The starting design is a 68-residue minibinder of four helices, set against Endonuclease I from an unclassified Hymenobacter (the target sequence may be one domain of the protein).

Target sequence: MKHFFAWMLTAVLCVGLGTASAQTMPAAPPTSLQGQSLKDWLRQNWYDGKRVELDYSTARGKMYNYVDNQSGRVVCVYSGYTENTPLDSSNTSTGVVKQINCEHTVPQSWFDERVRMRTDIHHLFPTFIQWNSDRGSDPFAEIPDNQTTKWMRGATSQATVPTSNIDEFSEDTNSRFEPREDHKGNLARAIFYFYTMHQGQQFDPGKDVITPRPT

Starting design: MSKEKILKKIKKLFRFYKDFFKKHGGEEYYDFIKSYAEKKPEKFFKKFKNYYEGKKGVFPEELLENLE

Co-folded model of the target and the binder:
């Protein structure tokens, strides 16, 4: 049921957007390609001419109401904080969902908010507004427990190391952010996608990286 | 899929992207997430390959199947 439903929704979405999964499934890369040649092939064959460039309002609406909608709920990737919102791929004008807004995995300032990257749903995630602000543009890192100044779960935070469910907390300092365990795989996927598909895009000098700013 | 097969895919994935971080100065992030992925490969892999079954495209899963 869940997989069948997702397949049907994907087909409907692609008809509306004219991209991605409603078109033919992407051909697999030739097995002889490696390294940079494979990265170039992936961009050329899975991204270039295939991605529908959305405006930011539309990208956020689709993220909240379809892409990251979990059976009528949108869930903060950093903490599990949850808001109810109907699963509705036609609702594309939503800027926020109550206390949930849109996080850019690669901070917008690193690419001067250029629309191509700013609106790419593959690296956009729903977050509780306060935790999004706390991360800001801080780089992702492992934070030793004794250095963490804020532990975040749900809509609340604490200064002291949690005594239980520690994997469900995201962690913050003035200069670093460690996402909870549940999001670490999503984070890697989003960043590896961003590098592969947006390679060769112009960034400001010194901002052509997906990693922490130099300290 | 077995834990050992997942670990092999993770190692290939991180080897594939190592030159990116070397080239662009992201070694701290690379080391951070690689360490997590190797310590908890099944948890990492489940979320890494999760692209909403066609909602966010197919990039991570097809990439994993085609890594040498």
């Amino acid at each position: 049921m869940k997989h069948f439903f997702a397949w049907m929704l994907t087909a409907v979405l692609c008809v509306g957007l004219g991209t991605a999964s409603a078109q033919t499934m992407p051909a697999a890369p030739p097995t002889s390609l490696q390294g940079q040649s494979l990265k170039d092939w992936l961009r050329q064959n899975w991204y270039d001419g295939k991605r529908v460039e959305l405006d930011y309002s539309t990208a956020r609406g689709k993220m909240y109401n379809y892409v990251d909608n979990q059976s009528g709920r949108v869930v903060c990737v950093y903490s599990g904080y949850t808001e109810n919102t109907p699963l509705d791929s036609s609702n594309t004008s939503t800027g926020v969902v109550k206390q949930i807004n849109c996080e850019h995995t690669v901070p917008q300032s690193w690419f001067d908010e250029r629309v191509r990257m700013r609106t790419d749903i593959h690296h956009l995630f729903p977050t509780f507004i306060q935790w999004n602000s706390d991360r800001g543009s801080d780089p992702f890192a492992e934070i030793p427990d004794n250095q963490t100044t804020k532990w975040m779960r749900g809509a609340t935070s604490q200064a002291t190391v949690p005594t239980s469910n520690i994997d469900e907390f995201s962690e913050d300092t003035n200069s670093r952010f460690e996402p909870r365990e549940d999001h670490k795989g999503n984070l890697a996927r989003a960043i590896f996608y961003f590098y592969t598909m947006h390679q060769g895009q112009q960034f400001d000098p010194g901002k052509d990286v997906i990693t922490p700013r130099p300290t | 899929m077995s834990k050992e097969k997942i670990l092999k895919k993770i190692k290939k994935l991180f080897r594939f992207y190592k030159d990116f971080f070397k080239k662009h100065g992201g070694e701290e992030y690379y080391d951070f997430i690689k360490s997590y992925a190797e310590k908890k490969p099944e948890k990492f892999f489940k979320k890494f390959k999760n692209y909403y079954e066609g909602k966010k495209g197919v990039f991570p899963e097809e990439l994993l199947e085609n890594l040498e």

The binder's first three helices gather around a target helix running from Glu181 to Met197. Helix 1 meets the target's Phe192 and reaches across to Leu38 and Lys39. Helix 2 lies by Glu181, Lys184 and the loop around Phe140, while helix 3 covers Gly185 to Arg189. A long binder loop and helix 4 extend toward the target's Val67, Trp46 and Pro29. All the structures and binding effects described here are computed, and none has been measured.

## Positions 14 and 48

What happens when two binder phenylalanines become aliphatic, through F14V and F48L? The design is predicted to bind much more weakly than the start. Both rings originally rest on the target's Phe192, and Phe48 also covers Gly185, Ala188 and Arg189. The edited binder has no reliable placement, so its contacts cannot be read, and this design alone cannot divide the blame.

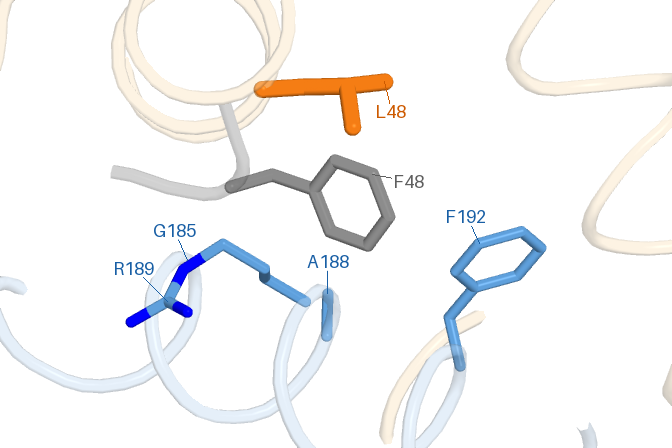
F48L near the target's Gly185, Ala188, Arg189 and Phe192, with the old side chain gray, the new one orange and target residues blue. These views use one predicted model apiece and draw its polar contacts as dashes; the discussion ignores those that don't recur across predictions.

## Position 48

How does F48L fare by itself? By the model, it is far less likely to bind than the start. Leu48 still touches the target's Arg189, but loses the backbone hydrogen bond to it and the packing on Gly185, Ala188 and Phe192, and the binder shifts. Leucine probably lacks the broad, flat face needed to span this stretch of helix.

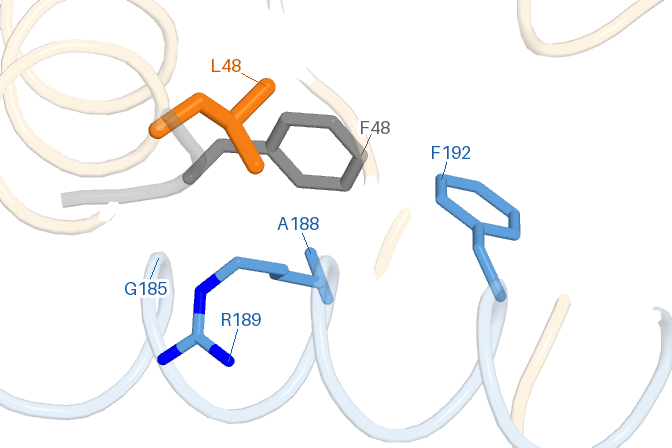
F48L beside the target's Gly185, Ala188, Arg189 and Phe192.

## Position 14

Can leucine stand in for the other ring, as F14L? Predicted binding is much weaker than for the start, and no dependable pose emerges. Phe14 packs only on the target's Phe192, so a lone contact may matter greatly. The ring could also support the binder's own fold.

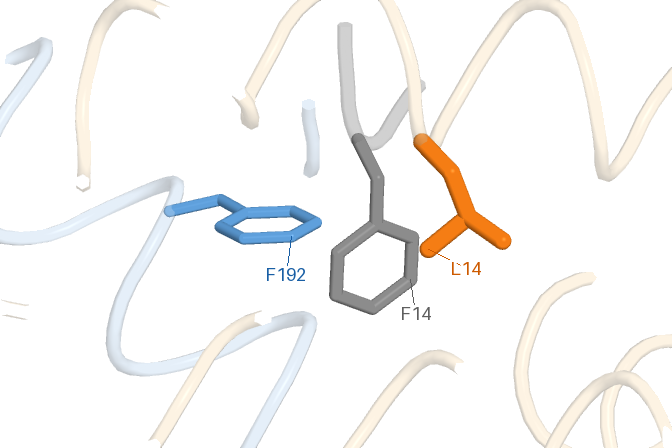
F14L next to the target's Phe192.

## Position 16

What does one added hydroxyl do in F16Y? The design is much less likely to bind than the start, by the model. Phe16 lies against the target's Gly35, Leu38 and Lys39, with a backbone hydrogen bond to Lys39. Tyr16 gives these up to touch and hydrogen-bond with Gln34 as the binder moves. The new polar contact seems a poor trade for the lost packing.

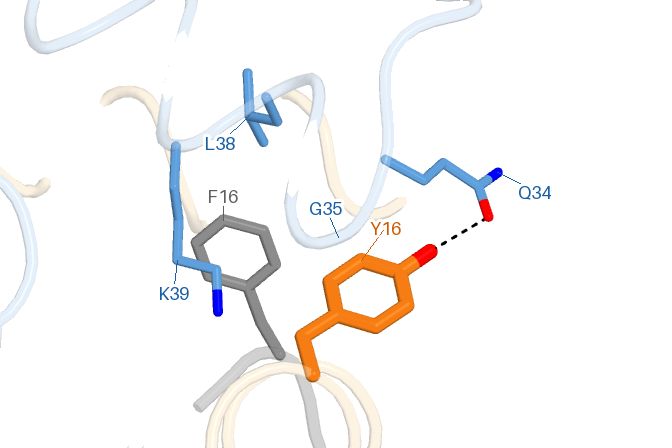
F16Y with the target's Gln34, Gly35, Leu38 and Lys39.

## Position 58

What if the binder's long loop takes a charge, through V58K? This design is predicted to bind more tightly and becomes the running best. Val58 packs on the target's Pro26, whereas Lys58 only grazes Met25 in a shifted pose. These contacts do not explain the gain, though lysine generally tolerates solvent exposure better than valine.

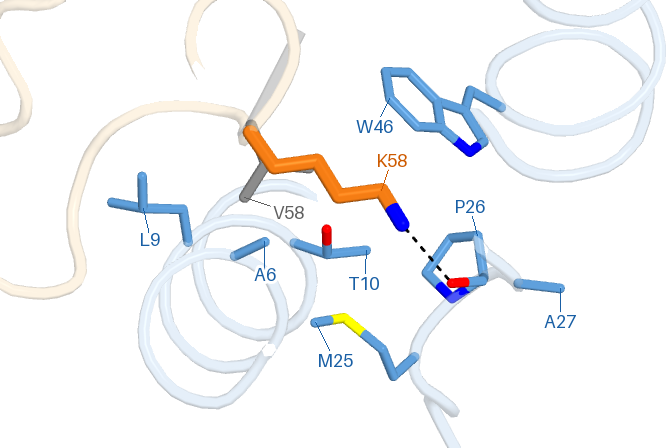
V58K with target residues including Met25, Pro26, Ala27 and Trp46.

## Positions 33 and 36

How does helix 2 respond to I33F and Y36F together? Predicted binding tightens, and both edits join V58K in the running best. Ile33 touches the target's Lys184, while Phe33 reaches the nonpolar Leu187, Ala188 and Ile191. Phe36 keeps the tyrosine's packing on Glu181 and Lys184 without its hydrogen bond to Glu181. The binder's Tyr29 also gains a hydrogen bond to the backbone of the target's Phe140. Fuller burial of the nonpolar patch is a plausible cause, but neither edit is tested alone.

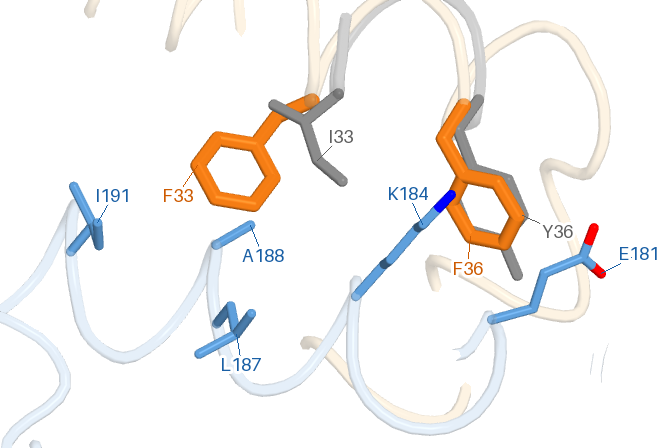
I33F and Y36F against the target's Glu181, Lys184, Leu187, Ala188 and Ile191.

## Position 62

Does shortening an acid in helix 4, with E62D, matter? The design is predicted to bind about as tightly as the running best, and the edit is not kept. Glu62 touches the target's Ala28, Pro29 and Trp46, and Asp62 retains only Trp46. The extra reach appears to contribute little.

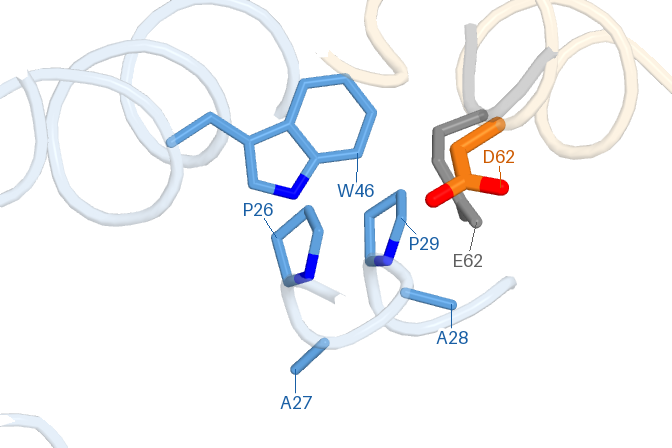
E62D near the target's Pro26, Ala27, Ala28, Pro29 and Trp46.

## Position 21

What comes of a smaller, more polar ring in helix 1, as in F21H? The model makes this design less likely to bind than the running best. Phe21 packs on the target's Phe192 and Ile210, but His21 holds only Ile210. Histidine is probably a poorer match for these greasy neighbors.

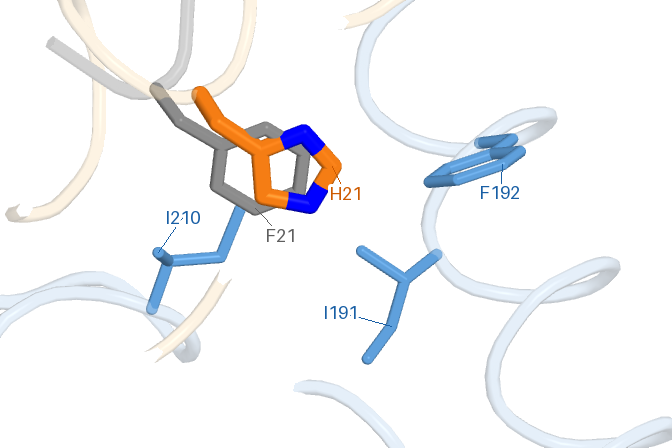
F21H beside the target's Ile191, Phe192 and Ile210.

## Position 66

And a histidine near the binder's end, through N66H? The design is predicted to bind more tightly, so the edit is carried into the running best. His66 keeps the asparagine's contacts with the target's Pro29 and Leu38 and adds Thr31. The ring may offer more packing surface while staying polar enough for the interface rim. The binder also shifts, bringing its Phe20 onto the target's Lys39 and Gln199, so the gain need not be wholly local.

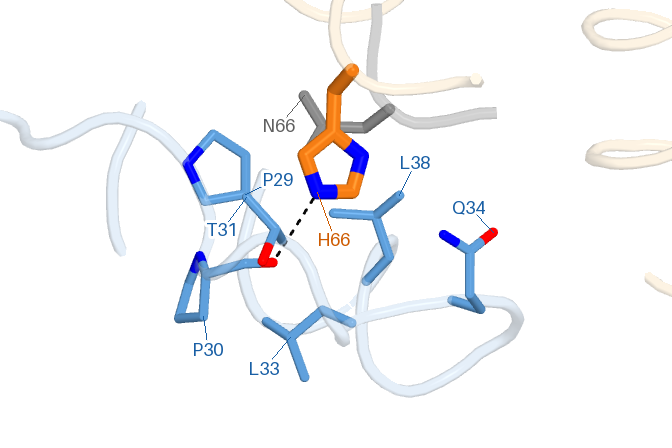
N66H among target residues including Pro29, Thr31 and Leu38.

## Positions 16 and 24

What do F16L and H24N do to helix 1? Together they are predicted to bind more weakly than the running best. Leu16 preserves the phenylalanine's contacts with the target's Gly35, Leu38 and Lys39. His24 only brushes the target loop around Ile210, while Asn24 packs on Asp208. The binder's Lys58, which in the running best now rests on the target's Trp46, loses that contact. Nothing here clearly singles out either edit.

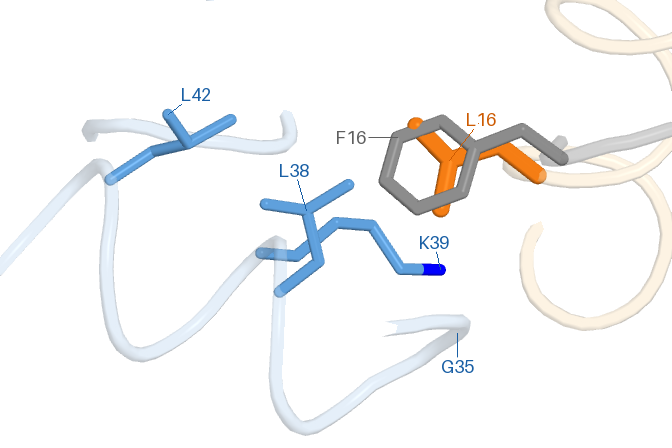
F16L with the target's Gly35, Leu38, Lys39 and Leu42.

## Positions 16 and 62

How does F16L fare when paired with the charge reversal E62K? This design is less likely to bind than the running best, by the model. Leu16 again keeps the same partners, and Lys62 touches the target's Trp46 as the glutamate does. Elsewhere, the binder's Phe20 leaves Lys39 and its Lys58 leaves Trp46. The shared F16L is a suspect, perhaps filling its site less fully, but it is never tested by itself.

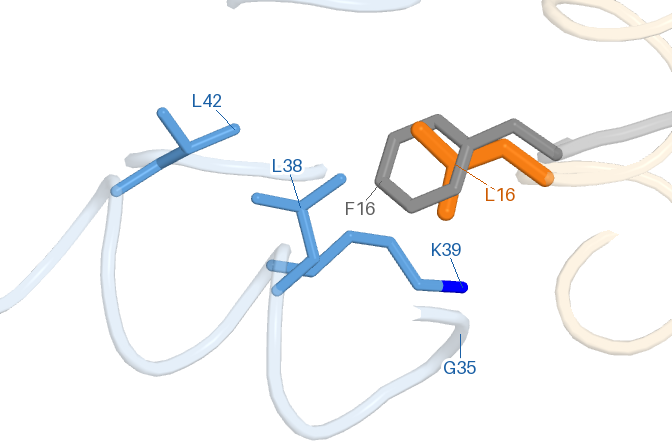
F16L, from the design that also carries E62K, near the target's Gly35, Leu38, Lys39 and Leu42.

## Positions 48 and 58

What follows from a larger ring and an uncharged loop residue, F48W and K58M? Predicted binding is weaker than for the running best. Trp48 meets the target's Ala188, Arg189 and Phe192 just as Phe48 does, but Met58 finds no lasting partner where Lys58 packs on Pro26 and Trp46. The neighboring binder residue Lys47 also loses its backbone hydrogen bond to Arg189. Crowding by the tryptophan, loss of the lysine, or both could be responsible.

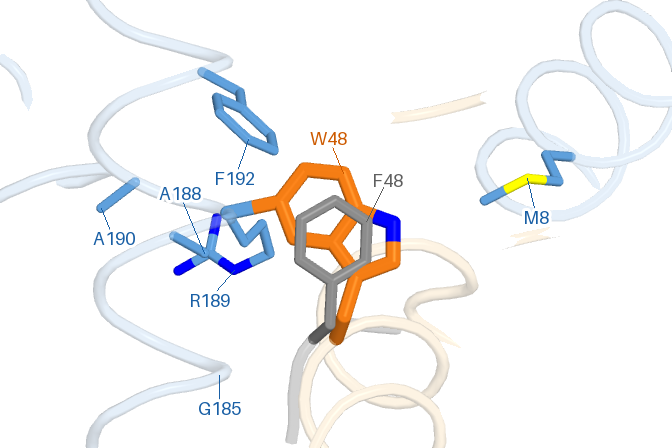
F48W with target residues including Gly185, Ala188, Arg189 and Phe192.

## Positions 28 and 36

Where do E28D and F36M in helix 2 lead? The design is predicted to bind far more weakly than the running best. Glu28 has no stable target contact, and Asp28 merely skims Pro212. Met36 keeps the target's Lys184 but loses Glu181, and the binder's Tyr29 drops its hydrogen bond to the backbone of Phe140. A flexible methionine may brace this helix less well than a ring, although aspartate's poor helix-forming tendency could also contribute.

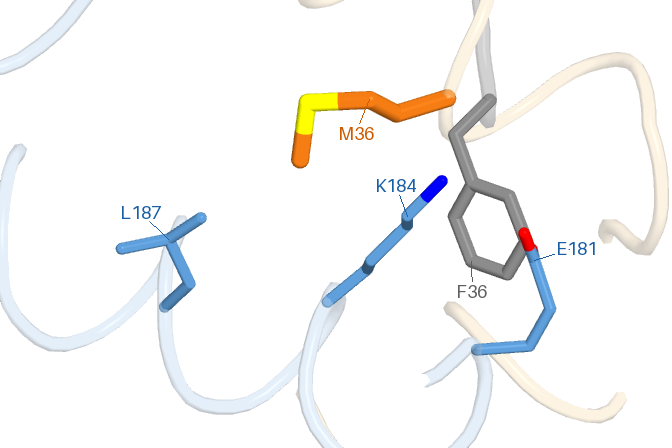
F36M beside the target's Glu181, Lys184 and Leu187.

## Position 17

What is the effect of removing a hydroxyl with Y17F? By the model, binding is less likely than for the running best. Tyr17 packs on the target's Lys39 and Phe192 and hydrogen-bonds to Thr196, whereas Phe17 keeps only Phe192. The hydroxyl probably earns its place by holding the ring against a polar partner beside the nonpolar patch.

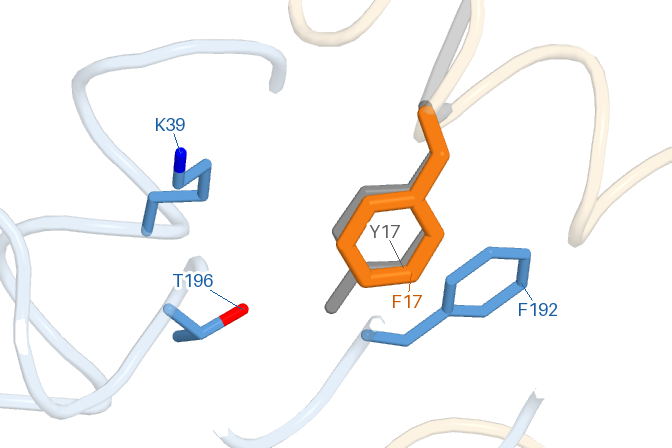
Y17F with the target's Lys39, Phe192 and Thr196.

## Position 13

Can helix 1 take an acid, through L13D? The design is predicted to bind much more weakly than the running best, and the model cannot place it with confidence. Leu13 packs on the target's Phe192. Burying a carboxylate against that ring would be costly, and aspartate may also unsettle the binder's helix.

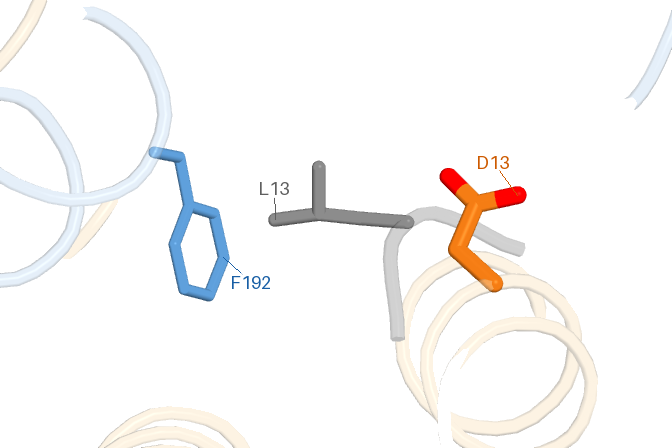
L13D beside the target's Phe192, with the variant laid onto the earlier design's pose.

## Position 47

What changes in helix 3 with K47H? The design is less likely to bind than the running best, according to the model. Lys47 forms a salt bridge with the target's Asp182 and packs on Gly185 and Asn186. His47 touches Asp182 and Gly185 and keeps the backbone hydrogen bond to Arg189, but loses the salt bridge and Asn186. The binder's Lys43 picks up a bridge to Asp182, apparently without making up for the shorter, mostly neutral side chain.

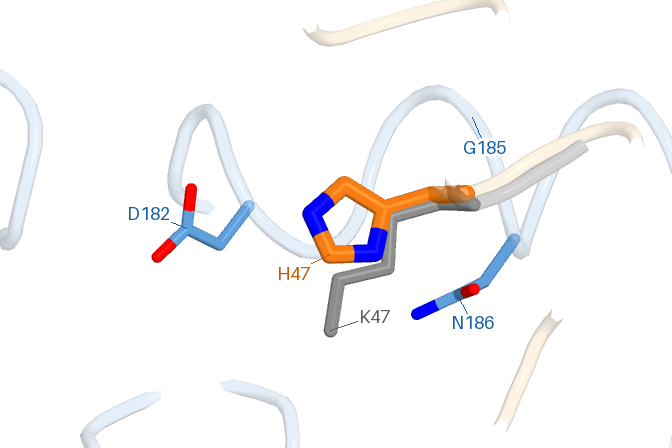
K47H near the target's Asp182, Gly185 and Asn186.

## What the predictions favor

The best design overall carries I33F, Y36F, V58K and N66H. It is predicted to bind much more tightly than the start, with a confidently modelled interface.

Final design: MSKEKILKKIKKLFRFYKDFFKKHGGEEYYDFFKSFAEKKPEKFFKKFKNYYEGKKGKFPEELLEHLE

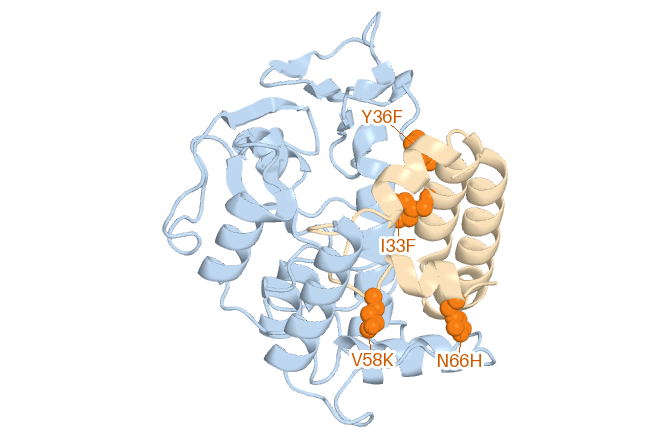
The whole final complex, with the target pale blue, the binder pale orange and the side chains that differ from the start as orange spheres.

The predictions favor a hydrophobic, largely aromatic cluster around the target's Phe192. The binder supplies Leu13, Phe14, Phe21 and Phe48, along with Tyr17, whose hydroxyl reaches Thr196. Phe59 also lies there, though it is untested. Binder Phe16 suits the patch at Gly35, Leu38 and Lys39. In helix 2, Phe33 and Phe36 are favored as a pair, covering the target's Leu187, Ala188 and Ile191 and the side chains of Glu181 and Lys184.

Around that core, the model prefers polar side chains with some reach: Lys47 opposite the target's Asp182, Lys58 near Pro26 and Trp46, and His66 by Pro29, Thr31 and Leu38. Position 62 accepts either acid.

The changes to avoid, by these predictions, are leucine in place of the rings at binder positions 14 and 48, an acid at 13, and histidine at 21 or 47. Hydroxyls need judging site by site, since the model disfavors both adding one at 16 and removing the one at 17.